# Side-chain variants of a minibinder against a ribbon-helix-helix protein

The target was a ribbon-helix-helix domain-containing protein from Alphaproteobacteria.

Target sequence: MDNVVPDPMVRKRSVTIAGHRTSVSLEEPFWDALKDLARRRGISVNDLVTDIDARRTGNLSSAIRIHVLAAYRSDGEGASPDLRAEL

Starting sequence of the 69-residue minibinder: SPLSRRERTLRFYRRVFRTLSRRFPEVARRFLRENGGPASDGAMGEWILAFLEAVARAEAEEARRRAAQ

Modelled complex:
């Protein structure tokens, strides 16, 4: 039985950007937040990542982290993040 | 969950800092040396965003260094 957990909680997932599959490595809290933000905006995670990629000035993982945190700052005063993973 | 919205957000910010500090320990050390910790709980959001920008800059520099080899 393998129970290897890559530290520090990084998860690698494939996303489709403009018809091309790419691998994104993000820490678990950012995947949770990205899914929540996409849900709130009524779009898929792929759509959201595509929008971020189109406007980024750095690597994709860093651009996603910054976008999500900035959105949390704007929404955090009037909305809560989904923290179900803490239950 | 008994946590308030504010407490959940602060907990998220602390988790982000802890998680990224383990992945990027040199960036975290330099960031703390240059900026200190957050001035207050209310300043933590802005503080964490600045930290993410430092991580992004370090990642970009590493990518350029690897491309030059």
């Amino acid at each position: 039985m393998d129970n290897v957990v890559p530290d520090p909680m990084v998860r690698k997932r494939s996303v489709t950007i403009a018809g091309h599959r790419t691998s994104v490595s993000l820490e678990e809290p950012f995947w949770d937040a990205l899914k929540d933000l996409a849900r709130r905006r009524g779009i898929s995670v792929n759509d959201l990542v595509t929008d971020i990629d189109a406007r980024r000035t750095g690597n994709l993982s860093s651009a996603i982290r910054i976008h999500v945190l900035a959105a949390y700052r704007s929404d955090g005063e009037g909305a809560s993040p989904d923290l179900r993973a803490e239950l | 969950s008994p946590l308030s919205r504010r407490e959940r957000t602060l907990r998220f910010y602390r988790r982000v800092f802890r998680t990224l500090s383990r992945r990027f320990p040199e960036v975290a050390r330099r960031f703390l040396r240059e900026n200190g910790g957050p001035a207050s709980d209310g300043a933590m959001g802005e503080w964490i965003l600045a930290f993410l920008e430092a991580v992004a800059r370090a990642e970009a520099e590493e990518a350029r260094r690897r491309a030059a080899q």

The target site was largely helical. Pro29, Phe30, Ala33, Ile66, Val68, Leu69 and Tyr72 provided its nonpolar surface, accompanied by the charged Glu27, Asp32, Arg65 and Arg73 and by loop residues such as Met9, Asn59 and Pro81. The binder met this site with its first and third helices.

All structures and outcomes were inferred from computational predictions rather than measured. Each mutant carried one edit to the binder and was compared with the parent sequence, meaning the best design up to that point.

1. Arg23Leu, in helix 1, was predicted to weaken binding. The arginine had lain against target Val10 and Glu27, forming a salt bridge with the latter while sitting near the like charge of target Arg65. Leucine kept both packing contacts without the bridge. Elsewhere, salt bridges to target Asp32 and Arg73 appeared and contacts with Ile66 and Asn59 disappeared, so no single cause stood out.

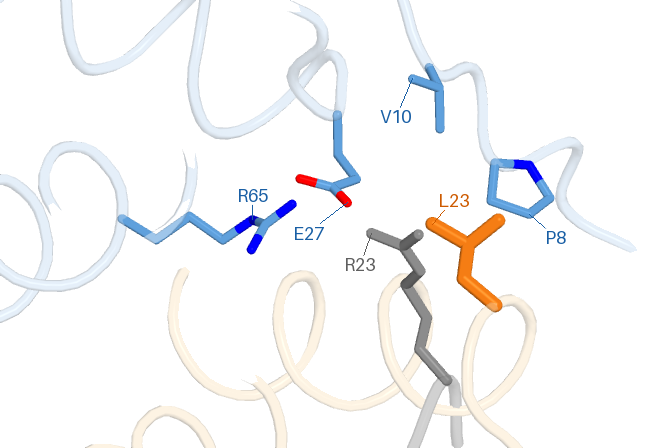
Arg23Leu, with the old side chain in gray, the new one in orange, and target Pro8, Val10, Glu27 and Arg65 in blue. Only one of the repeated predictions is pictured each time, with dashes for its possible hydrogen bonds; the text follows the consensus of the predictions, so the two can differ.

2. Arg23Val increased predicted affinity. The short, branched valine packed only against target Val10, and binder Arg15 gained a salt bridge to target Asp32. Relief of repulsion from target Arg65 could not be the whole explanation, since leucine had also removed the charge and gained the same bridge. The contacts left valine's advantage unresolved. This mutant became the parent sequence.

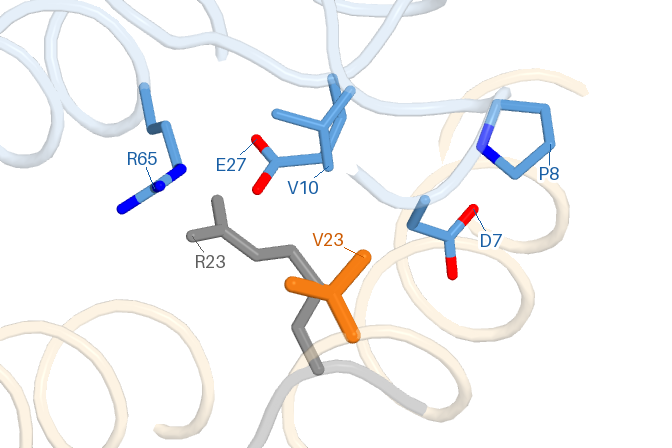
Arg23Val with target Val10, Glu27 and Arg65.

3. Phe12Asp, in helix 1, was predicted to be severely damaging. The phenyl ring had nestled among target Pro29, Ala33, Val68 and Tyr72, whereas the mutant could not be placed reliably on the target. A small, charged carboxylate is costly to strip of water and was probably a poor substitute for a ring in such nonpolar surroundings.

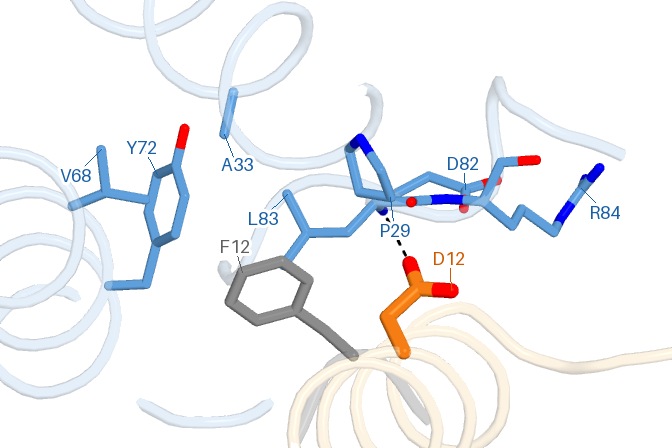
Phe12Asp with target Pro29, Ala33, Val68 and Tyr72.

4. With Thr19Trp, also in helix 1, predicted affinity decreased sharply. Threonine had fitted against target Met9, Glu27 and Pro29. No dependable arrangement of the complex emerged with tryptophan, so its contacts were unknown, but the indole may have been too large for the space.

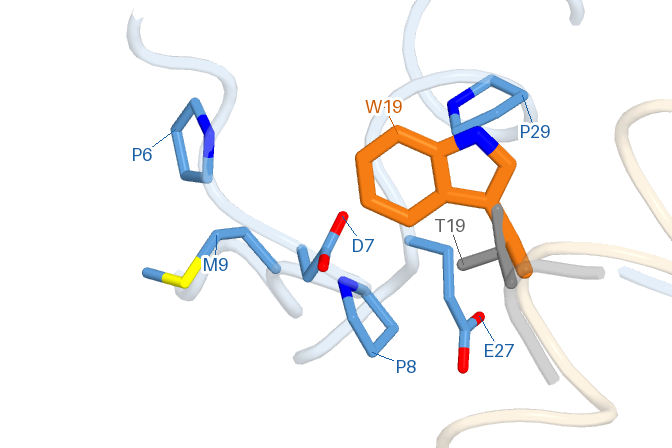
Thr19Trp beside target Met9, Glu27 and Pro29.

5. The helix 3 mutant Glu59Thr ranked far lower than the parent sequence. Glutamate had formed hydrogen bonds to target Asn59 and Ser62 and a salt bridge to target Arg65. Threonine retained only the bond to Asn59, suggesting that this polar cluster called for the reach and negative charge of glutamate.

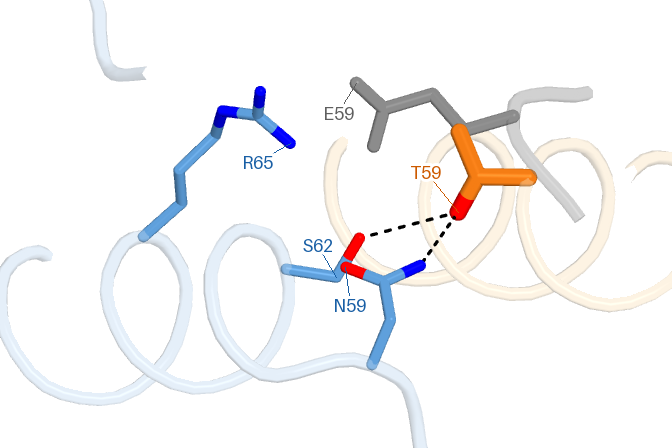
Glu59Thr with target Asn59, Ser62 and Arg65.

6. Ile48Phe, in helix 3, was predicted to diminish binding. Both side chains rested on target Leu69, but the mutant binder sat differently on the target. Accommodating the larger, rigid ring may have moved it away from a better overall fit.

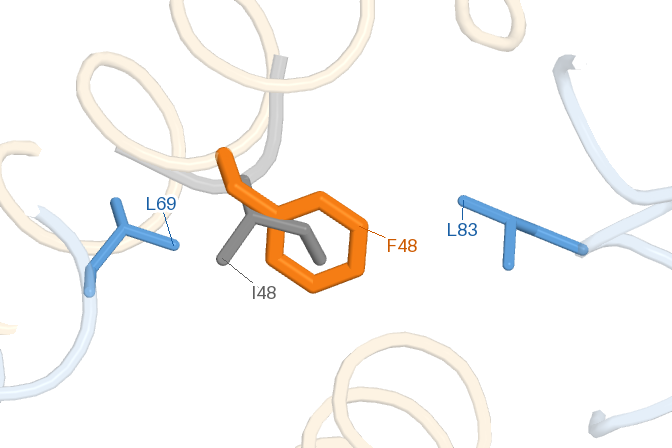
Ile48Phe near target Leu69 and Leu83, with the old binder superimposed on the new pose.

7. Predicted affinity decreased with Arg15Gln, in helix 1. Glutamine preserved the packing against target Pro29 but lost the salt bridge to target Asp32. A new contact between binder Phe12 and target Leu69 apparently did not make up for the missing charge pair.

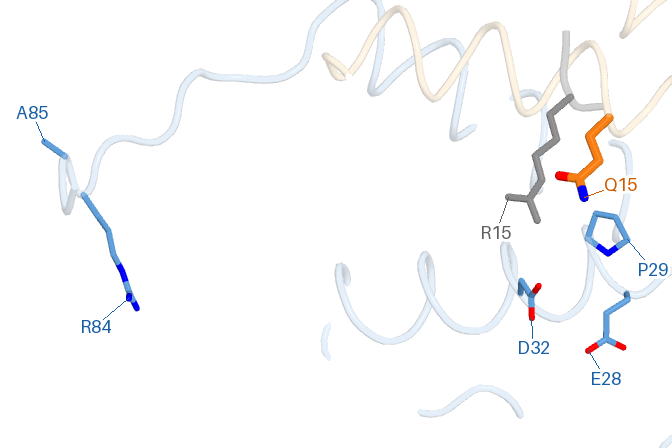
Arg15Gln with target Glu28, Pro29 and Asp32.

8. Phe24His, in the loop after helix 1, was predicted to weaken binding greatly. Phenylalanine had only grazed target Glu27 and Arg65, and histidine made no persistent contact. The binder nevertheless shifted, its Thr19 leaving target Met9 and its Glu59 losing the hydrogen bond to target Asn59. The phenyl ring may therefore have helped to position other interface residues.

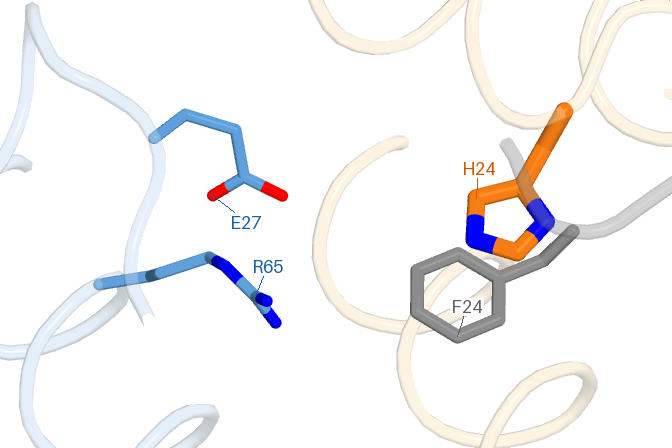
Phe24His near target Glu27 and Arg65.

9. Leu52Ala, in helix 3, was predicted to boost binding. Leucine had pressed against target Phe30, Arg65, Ile66 and Leu69, while alanine merely brushed the last two. Binder Glu53 gained contact with target Ile66, and binder Leu49 lost contact with target Leu69. The smaller side chain may have let the helix settle more comfortably, although the contacts alone did not explain the gain. The edit joined Arg23Val in the parent sequence.

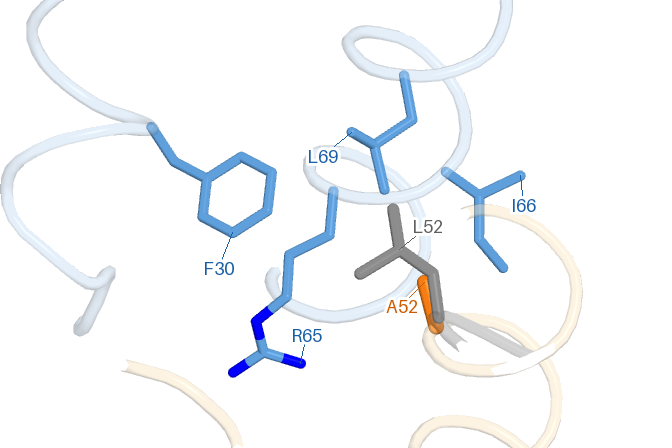
Leu52Ala with target Phe30, Arg65, Ile66 and Leu69.

10. The helix 1 mutant Leu20His ranked far lower. Leucine had packed against target Glu27, Phe30 and Arg65; histidine kept the latter two contacts and hydrogen-bonded to Glu27. Binder Leu49 reached target Arg73, but binder Arg15 lost its bridge to target Asp32. Placing a polar ring against Phe30 plausibly cost more than the new hydrogen bond returned.

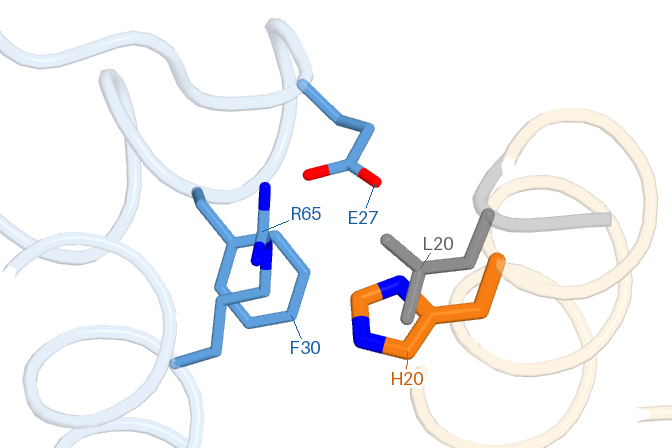
Leu20His with target Glu27, Phe30 and Arg65.

11. Thr19Leu was predicted to be damaging. In this parent sequence threonine touched target Glu27 and Pro29, and leucine added Met9. The binder also gained contacts with target Leu69, Ala70 and Leu83, but its Phe12, Arg15 and Leu20 parted from target Ala33, Asp32 and Phe30, respectively. Together with the tryptophan result, this suggested that bulk at position 19 disturbed the seating of helix 1.

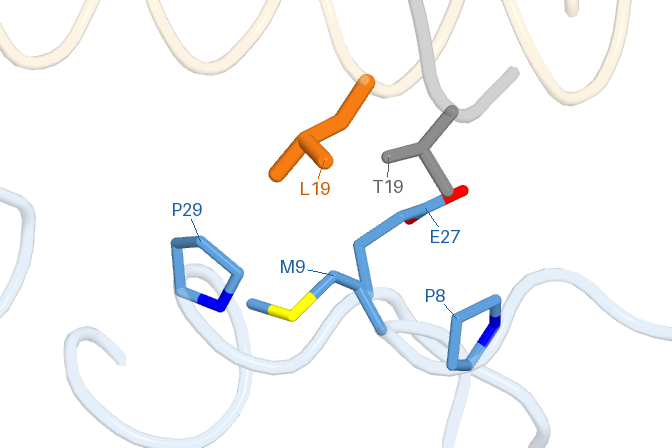
Thr19Leu beside target Pro8, Met9, Glu27 and Pro29.

12. Val23Leu decreased predicted affinity. Valine had packed against target Val10 alone, and the longer leucine also reached target Glu27. The added contact did not account for the loss, but the order agreed with the first two mutants, in which valine had also fared better than leucine.

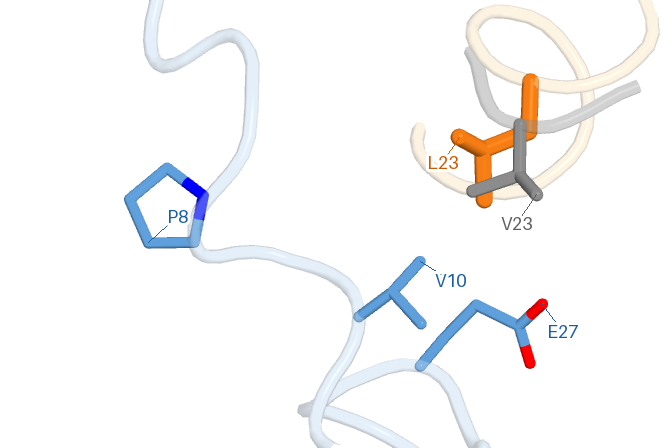
Val23Leu with target Pro8, Val10 and Glu27.

13. Arg8Trp, in helix 1, was predicted to be tolerated, with little change in rank. Arginine had lightly touched target Pro81, whereas tryptophan lay against target Tyr72. Binder Glu46 also gained packing and a salt bridge with target Arg73. These additions brought no clear net benefit, and the edit was not carried forward.

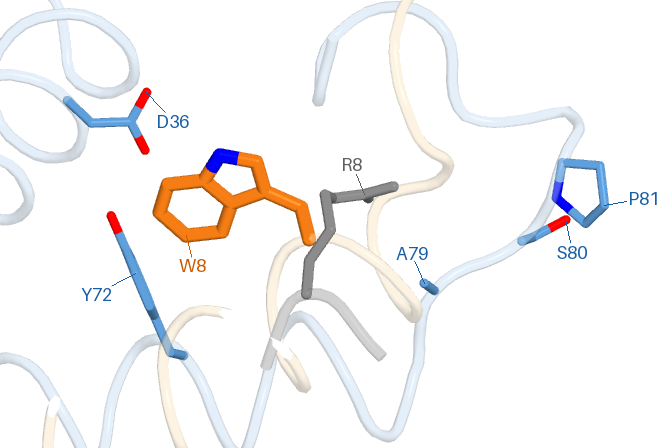
Arg8Trp near target Tyr72, Ser80 and Pro81.

14. Thr9Leu, at the next position of helix 1, was predicted to strengthen binding. Threonine had made no lasting contact with the target. Leucine reached target Tyr72 and Pro81, and binder Phe12 also came to lie against Pro81. The edit probably extended the nonpolar cluster around that phenylalanine, and it was kept in the parent sequence.

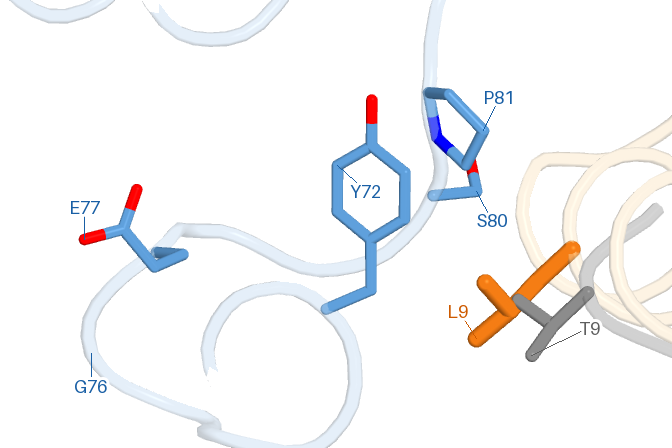
Thr9Leu with target Tyr72, Ser80 and Pro81.

15. Glu46Asp, in helix 3, left predicted affinity essentially unchanged. Both acids packed against target Arg73 and formed a salt bridge with it, so the flexible arginine could presumably accommodate a partner one methylene shorter. The parent sequence retained glutamate.

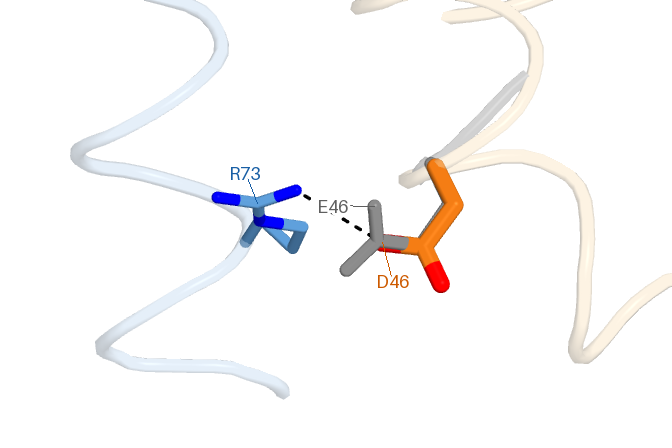
Glu46Asp with target Arg73.

16. The Val23Glu mutant ranked about level with the parent sequence. Valine here only skimmed target Val10 and Glu27; glutamate packed against both, despite sharing the charge of Glu27. Binder Phe12 exchanged target Pro81 for Phe30, binder Arg15 lost its bridge to target Asp32, and binder Thr19 left target Pro29. These changes did not explain the neutral result, and neither charge nor hydrophobicity alone ordered the variants at position 23. Valine was retained.

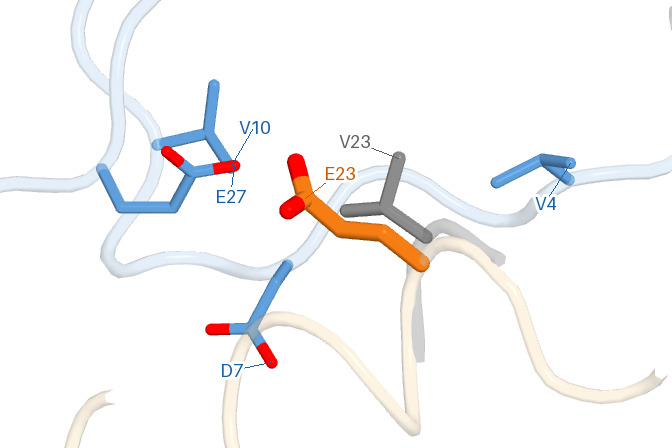
Val23Glu with target Asp7, Val10 and Glu27.

The best design combined Thr9Leu, Arg23Val and Leu52Ala. It ranked far higher than the starting sequence, and its interface was predicted with confidence.

Final sequence: SPLSRRERLLRFYRRVFRTLSRVFPEVARRFLRENGGPASDGAMGEWILAFAEAVARAEAEEARRRAAQ

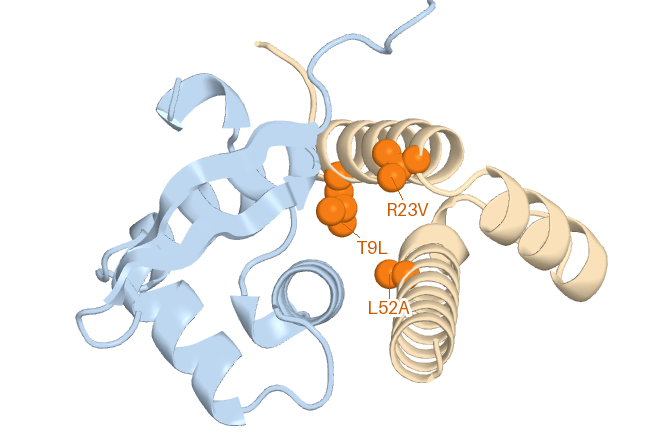
The final complex, with the target in pale blue, the binder in pale orange and the side chains that differ from the start as orange spheres.

The predictions favored a binder with a nonpolar face on helix 1: an aromatic Phe12 among target Pro29, Ala33, Val68 and Tyr72, Leu9 against target Tyr72 and Pro81, and Leu20 against target Phe30. They also favored phenylalanine at binder position 24, despite its modest direct contact. Complementary charges completed the interface, with binder Glu59 engaging target Asn59, Ser62 and Arg65, binder Arg15 pairing with target Asp32, and either acid at binder position 46 meeting target Arg73.

Elsewhere on the binder, the predictions preferred the smaller of the side chains compared: threonine at 19, isoleucine at 48 and alanine at 52. At 23 they favored valine over arginine and leucine, with glutamate about equal to valine. They argued against adding bulk at 19 or 48, putting polar groups at 12, 20 or 24, and removing the charge at 15 or 59.